# Minibinder variants against a Pseudomonadota N-acetyltransferase

Target N-acetyltransferase: MTTPRITPPEDAIRHDDGERNGTFFVEREGRRVAELTYRMLGETALVDHTWVDPKLRGGKLAPKLVEAVVEWARHENRKISPACSYVRMVMDRHPDAYRDVRKP

Starting binder: YLEYTIRYYGREYKRFFRRKFPGISRREIDRRVDRLQDEFRRAAAPYVRYYERYGNNYQGVRDTPFHRAYDQFLDDLDDLDDEFEAQARAQ

Co-folded model of the target and the binder:
Amino acid sequence: MTTPRITPPEDAIRHDDGERNGTFFVEREGRRVAELTYRMLGETALVDHTWVDPKLRGGKLAPKLVEAVVEWARHENRKISPACSYVRMVMDRHPDAYRDVRKP
Amino acid sequence: YLEYTIRYYGREYKRFFRRKFPGISRREIDRRVDRLQDEFRRAAAPYVRYYERYGNNYQGVRDTPFHRAYDQFLDDLDDLDDEFEAQARAQ
């Protein structure tokens, strides 16, 4: 009797969606271990901060945060402006993948 | 890393304001945004070395002087948007 493996809650990307700003984040044992923040300028989300606990860097958390904000922007018909160097690097290296969501 | 983001925000807000408010001088827009950037640099300066030394370990410590200065900078940019909007209507 084994159900399909459900992603543990500690890896789930959560979203505090404010009217003028927002945060995508991961918590483990009540502690925030990764986050990505943005501020709204018109219909564009300026993503200004991406952080992962140094002990967890090099894993999947930062890419998952980028995936989450991109999926959210696509669903909400918003654009992303990469105001932090990590997201800029990701989008610059994959221009075709983000053409629909990156602010021109 | 903070300086990149400050410059990015300044550039994006200048572009946004220039397009939204064509009746307001580009020189005035640029000067007002530059002043807000400088105010944030000054307010954040005492805390930059602490932040760099301890990394991005600010989870659970979201109400720090650095975070307040950063939030103030963003709020000031929103206030500037409101001011320009009122100026454009009075035009």
């Amino acid at each position: 009797m084994t159900t399909p493996r459900i992603t543990p809650p500690e890896d789930a990307i959560r979203h505090d969606d404010g009217e003028r700003n927002g945060t995508f984040f991961v918590e483990r044992e009540g502690r925030r271990v990764a986050e990505l923040t943005y501020r709204m300028l018109g219909e564009t989300a300026l993503v200004d901060h991406t952080w992962v606990d140094p002990k967890l860097r090099g894993g999947k958390l930062a890419p998952k945060l980028v995936e989450a904000v991109v999926e959210w922007a696509r669903h909400e018909n918003r654009k992303i402006s990469p105001a932090c160097s990590y997201v800029r690097m990701v989008m610059d290296r994959h221009p075709d993948a983000y053409r629909d969501v990156r602010k021109p | 890393y903070l300086e990149y983001t400050i410059r990015y925000y300044g550039r994006e807000y200048k572009r946004f304001f220039r397009r939204k408010f064509p009746g307001i001088s580009r020189r005035e827009i640029d000067r007002r945004v530059d002043r807000l950037q400088d105010e944030f640099r000054r307010a954040a300066a005492p805390y930059v070395r602490y932040y760099e030394r301890y990394g991005n370990n600010y989870q659970g410590v979201r109400d720090t002087p650095f975070h307040r200065a950063y939030d103030q900078f963003l709020d000031d940019l929103d206030d500037l948007d409101d001011e320009f909007e009122a100026q454009a209507r009075a035009q």

All structures and all changes in binding described here are computed predictions, and none has been checked by experiment.

## The binder's loop and helix 1

Q: What does R62F, in the binder's loop, do to the starting design?

A: Predicted affinity is about the same, so the start remains the running best. R62 forms a salt bridge with target E35 but lies near the like charge of target R32. Phenylalanine makes no lasting contact, and removing an attraction together with a repulsion may even out.

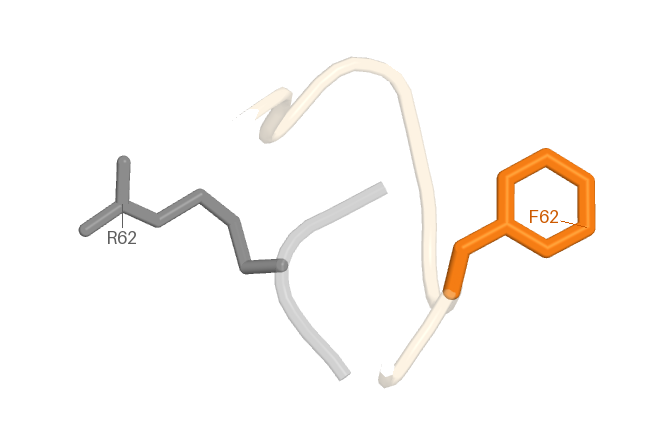
R62F, with the old binder overlaid on the new pose, shows the old side chain in gray and the new in orange; target residues, blue in close-ups, are too distant to draw. Dashes in these pictures mark polar contacts in a single prediction; the text counts only contacts that most of the models share.

Q: How does reversing a charge on binder helix 1 with R15E turn out?

A: Predicted affinity rises, and this design becomes the running best. R15 has no stable partner, whereas E15 forms a salt bridge with target K103. The pose shifts, and binder E12 also pairs with that lysine and hydrogen-bonds to target S81. These gains apparently outweigh the hydrogen bonds that binder Y4 and T5 lose to the target backbone.

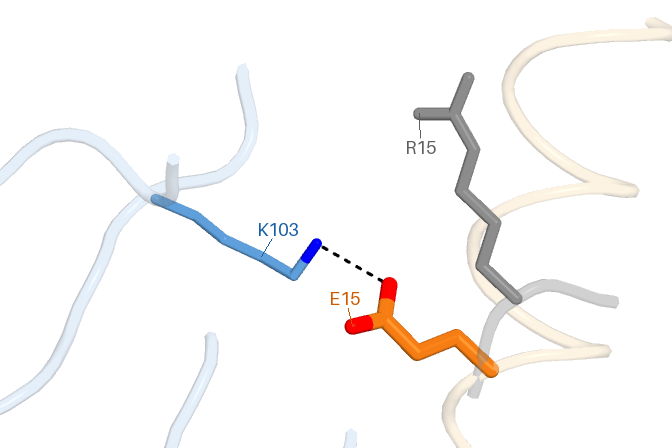
R15E is shown with target K103.

Q: What follows from lengthening an amide in the binder's loop with N57Q?

A: The modelled interface deteriorates, so N57 stays. The asparagine only grazes target T50, W51 and R57, and glutamine holds no steady contact. Such faint contacts do little to explain the result.

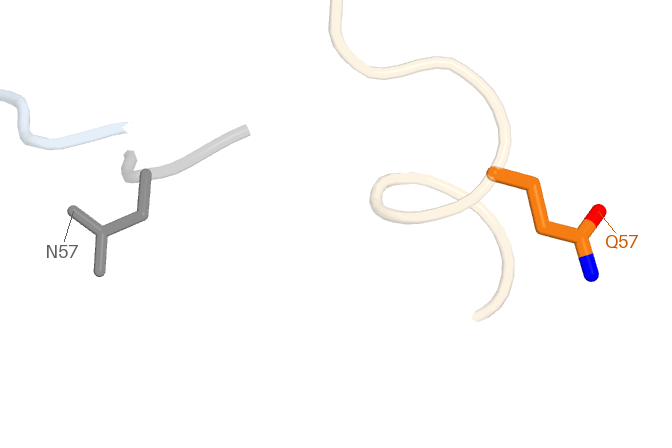
N57Q is shown with the old binder overlaid on the new pose and no target residue in range.

Q: What happens with E12R on binder helix 1?

A: Predicted affinity falls sharply, and the mutation is dropped. E12 bonds to target S81 and K103, while the arginine design has no reliable pose. A positive charge facing the lysine is a plausible cause.

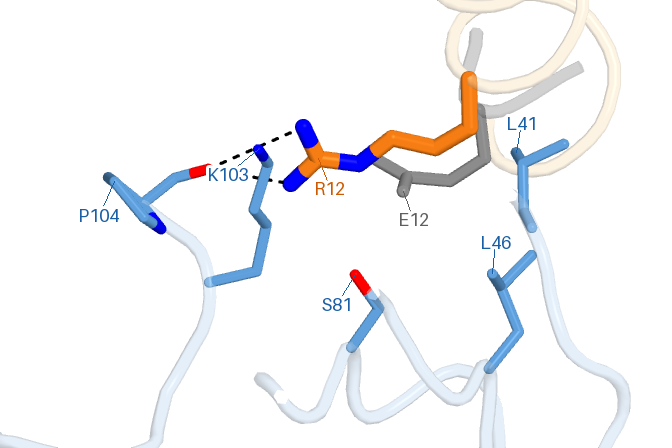
E12R is shown with target L41, L46, S81, K103 and P104.

## Binder helices 4 and 1

Q: D78E lengthens an acidic side chain on binder helix 4. What is the effect?

A: It is expected to reduce affinity, so D78 is retained. Aspartate rests against target R20 and forms a salt bridge with target R39. Glutamate bridges to both, but binder Y8 loses contact with target L46. That loss may contribute; an added salt bridge is no guarantee of a better design.

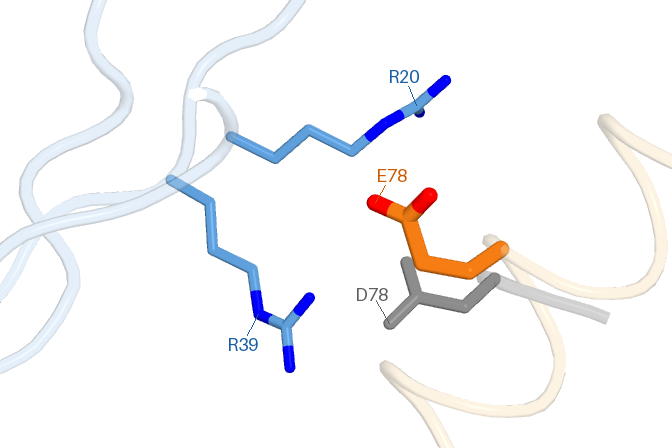
D78E is shown with target R20 and R39.

Q: How does R19Y on binder helix 1 compare with the running best?

A: Predicted affinity holds level, and R19 stays. Neither side chain engages the target steadily, and a new hydrogen bond from binder Y70 to the backbone of target D48 brings no evident benefit.

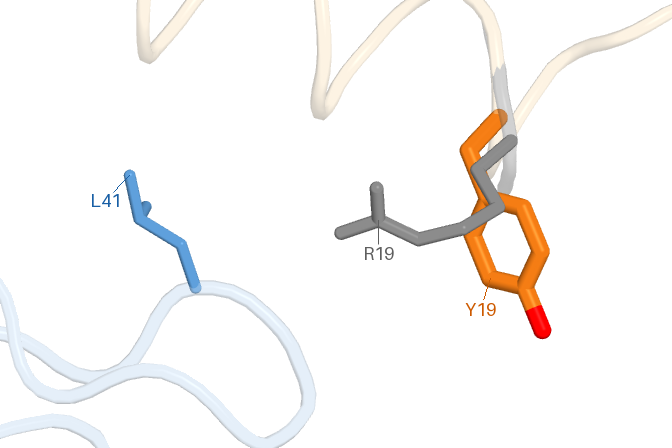
R19Y is shown with target L41.

Q: What comes of Y8L, which makes an aromatic position on binder helix 1 aliphatic?

A: The modelled interface improves, and Y8L joins R15E in the running best. Tyrosine lies against target L46, S81, P82 and A83 and hydrogen-bonds to the serine; leucine touches only the alanine. However, binder E12 now packs against target S81, binder T5 hydrogen-bonds to target R88, and binder N56 bonds to the backbone of target S85. The smaller side chain may let other residues settle closer.

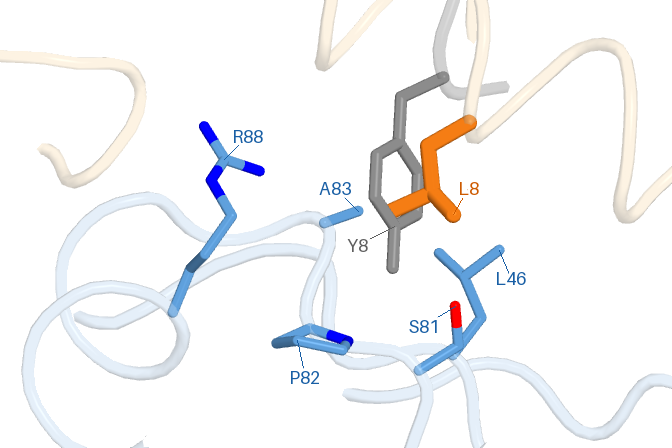
Y8L is shown with target L46, S81, P82, A83 and R88.

Q: What does E15M do on the same helix?

A: Predicted affinity falls, so E15 is kept. Methionine merely brushes target K103, where glutamate forms a salt bridge. Together with the arginine comparison, this suggests that negative charge is what counts here.

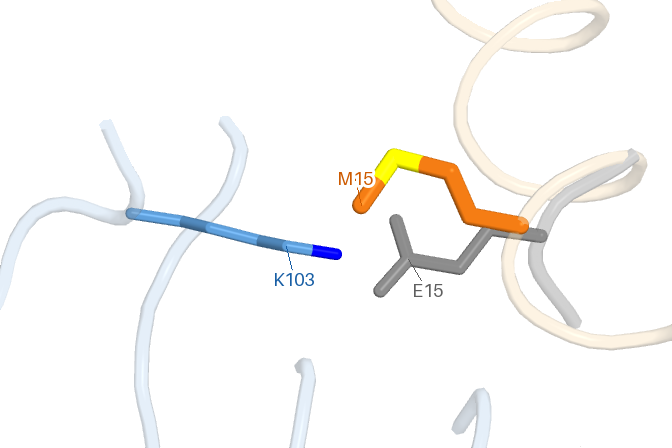
E15M is shown with target K103.

## The loop and helical faces of the binder

Q: How does the design fare with Y58R in the binder's loop?

A: The modelled interface deteriorates, and Y58 remains. Its ring rests on target H49 and W51, whereas arginine finds no stable partner. The pose shifts, and binder T5, N56 and L74 lose hydrogen bonds, a rearrangement that may account for the decline.

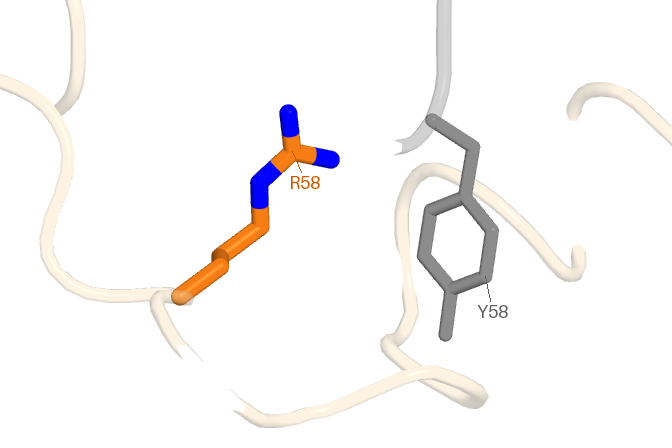
Y58R is shown with the old binder overlaid on the new pose and no target residue near enough to draw.

Q: What does E12R do now that the binder carries L8?

A: Predicted affinity again falls steeply, and E12 stays. This time arginine has a modelled position, hydrogen-bonding to target S81 and the backbone of target K103 and P104. Yet neither it nor binder E15 forms a salt bridge with the lysine. Hydrogen bonds seem a poor substitute for that charge pairing.

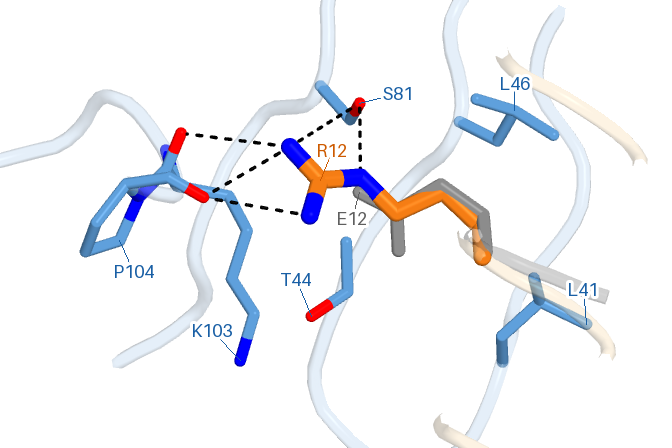
E12R is shown with target L41, T44, L46, S81, K103 and P104.

Q: What results from placing an acid on binder helix 1 with L8D?

A: The mutation is expected to reduce affinity greatly and is not kept. Like leucine, aspartate touches target A83, and it adds a salt bridge to target R88. But the pose shifts, binder T5 loses its bond to that arginine, and binder Y9 leaves the alanine. The cost of placing a charge against a largely nonpolar patch probably exceeds the gain.

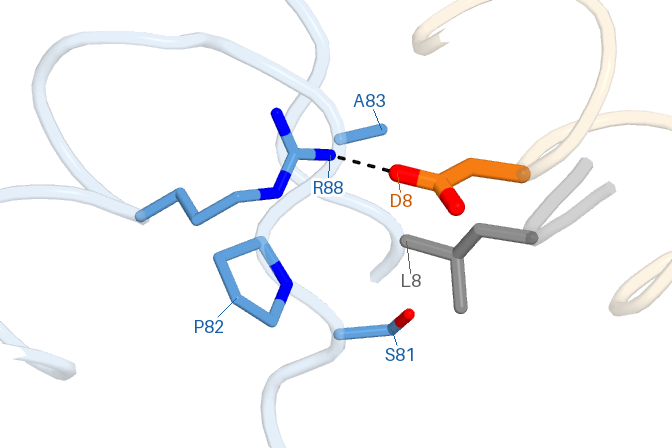
L8D is shown with target S81, P82, A83 and R88.

Q: What do Y13M on binder helix 1 and L74W on helix 4 do together?

A: Predicted affinity falls, and neither is carried forward. Y13 hydrogen-bonds to target R39 and leans on target L41, which methionine hardly reaches. W74 contacts both but lacks the backbone hydrogen bond that L74 makes to the arginine. The pose also shifts, and the effect cannot be assigned to either mutation alone.

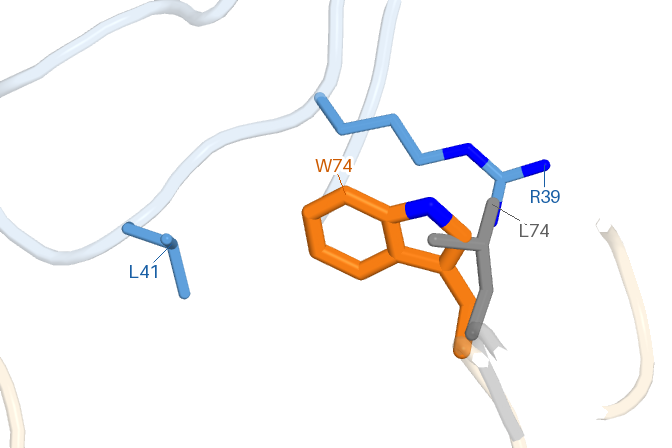
L74W is shown with target R39 and L41, the old binder overlaid on the new pose.

Q: What is the effect of N56Y in the binder's loop?

A: The modelled interface deteriorates, so N56 stays. Asparagine hydrogen-bonds to target A83 and S85 and sits against target C84. Tyrosine only rests on the serine, suggesting that a compact amide fits this stretch better than a bulky ring.

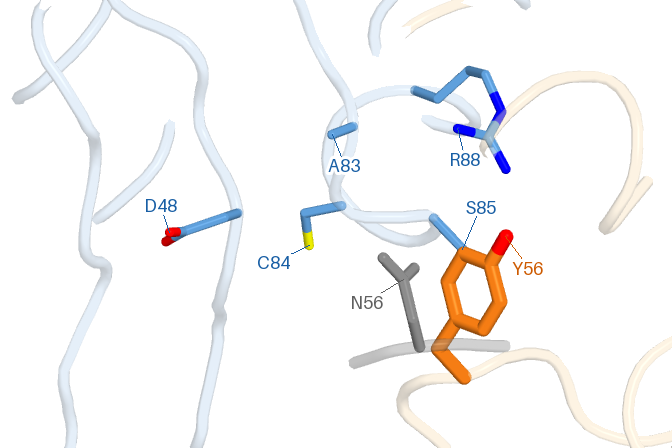
N56Y is shown with target D48, A83, C84, S85 and R88.

Q: F16I exchanges one hydrophobic residue for another on binder helix 1. What happens?

A: Predicted affinity falls a long way, and F16 is retained. Phenylalanine covers target L41 and G42, while isoleucine reaches only the leucine. Glycine leaves its backbone exposed, and a flat ring may cover that surface in a way a shorter, branched chain cannot.

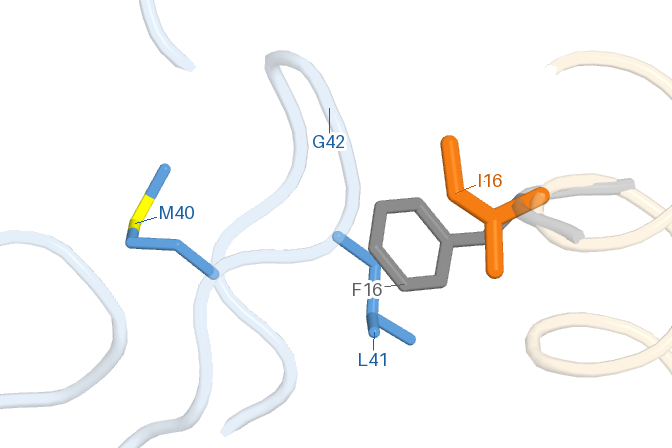
F16I is shown with target M40, L41 and G42.

Q: How does Y58Q in the binder's loop turn out?

A: Predicted affinity is essentially unchanged, and the running best keeps Y58. Glutamine gives up the packing against target H49 and W51 and just skims target R57 and Y86. The ring thus seems dispensable, so the decline with Y58R more likely reflects arginine itself or the accompanying shift in pose.

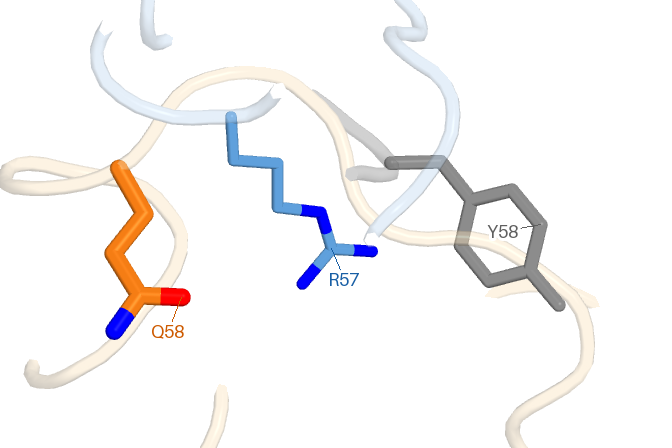
Y58Q is shown with target R57, the old binder overlaid on the new pose.

Q: What follows from combining E12W on binder helix 1 with E85D on helix 4?

A: The modelled interface deteriorates severely, and both are discarded. No trustworthy pose emerges. E85 has no steady target contact, while E12 engages target L46, S81 and K103, so E12W is the likelier cause, though this design does not isolate it.

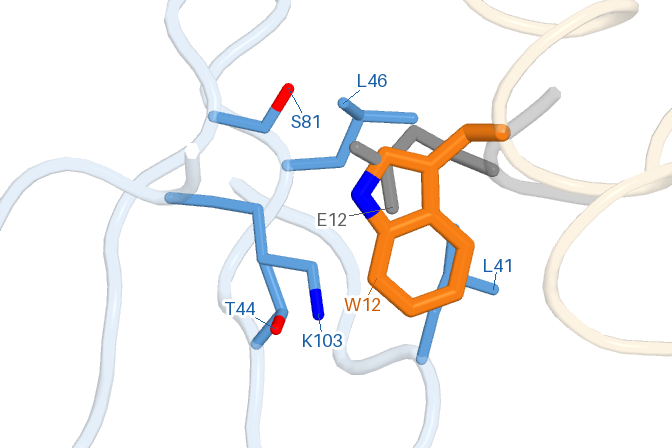
E12W is shown with target L41, T44, L46, S81 and K103.

Q: What about E12Q, which puts a similarly sized amide at that binder position?

A: A large fall in affinity is predicted, and E12 stays. The design has no dependable pose, so its contacts cannot be read. Glutamine keeps glutamate's shape without its charge, which points to the salt bridge with target K103 as the important feature.

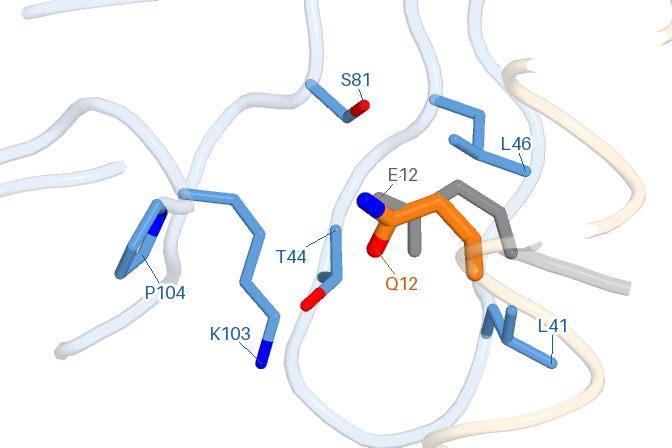
E12Q is shown with target L41, T44, L46, S81, K103 and P104.

Q: How does the design fare with Y9I on binder helix 1 and D81E on helix 4?

A: The pair is expected to enhance affinity, and both enter the running best. I9 preserves tyrosine's packing against target L46 and A83. E81 forms a salt bridge with target R20, which the shorter aspartate scarcely reaches. Target R39 gains a salt bridge with binder D75 and loses its hydrogen bond to binder Y13. Either mutation, or both, could be responsible.

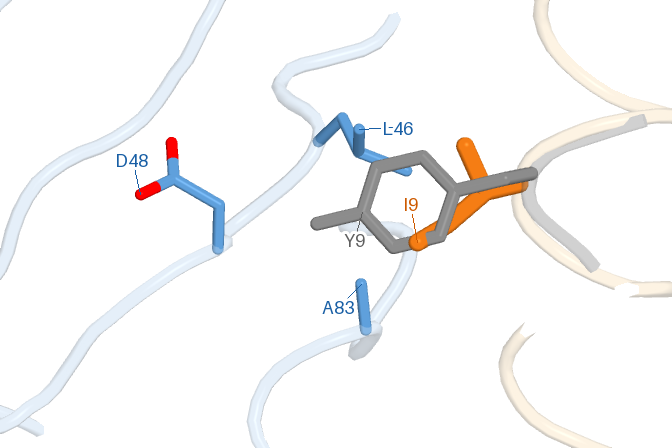
Y9I is shown with target L46, D48 and A83.

## The whole interface

The best design overall carries Y8L, Y9I, R15E and D81E, and its predicted affinity is far above that of the start, with a confidently modelled interface.

Final binder: YLEYTIRLIGREYKEFFRRKFPGISRREIDRRVDRLQDEFRRAAAPYVRYYERYGNNYQGVRDTPFHRAYDQFLDDLDDLEDEFEAQARAQ

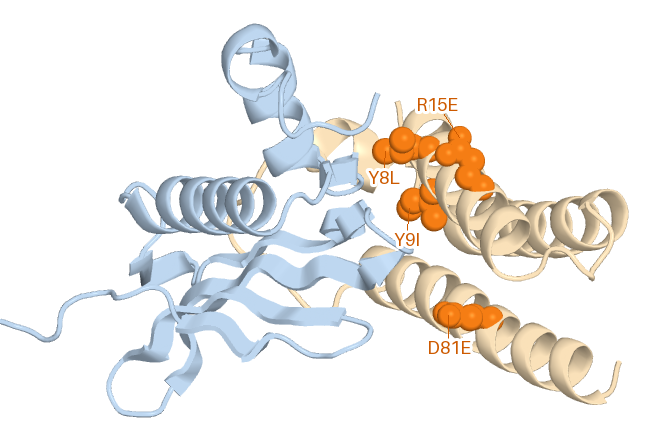
The final complex shows the target in pale blue and the binder in pale orange, with side chains that differ from the start as orange spheres.

On binder helix 1, the predictions favor glutamates at positions 12 and 15, facing target K103, with E12 especially sensitive to replacement. They also favor aromatic F16 over target L41 and G42, and aliphatic L8 against target A83. Isoleucine suits binder position 9, at least alongside E81.

On binder helix 4, the favored design presents acids to the target's arginines: D75 and D78 meet target R39, while E81 and D82 meet target R20. Aspartate is preferred to glutamate at position 78. In the binder's loop, asparagines fare better than the larger replacements at 56 and 57, while R62F and Y58Q are tolerated.

The predictions argue against removing the negative charges near target K103, placing aspartate at binder position 8 or arginine at 58, trading the ring at 16 for isoleucine, and combining Y13M with L74W.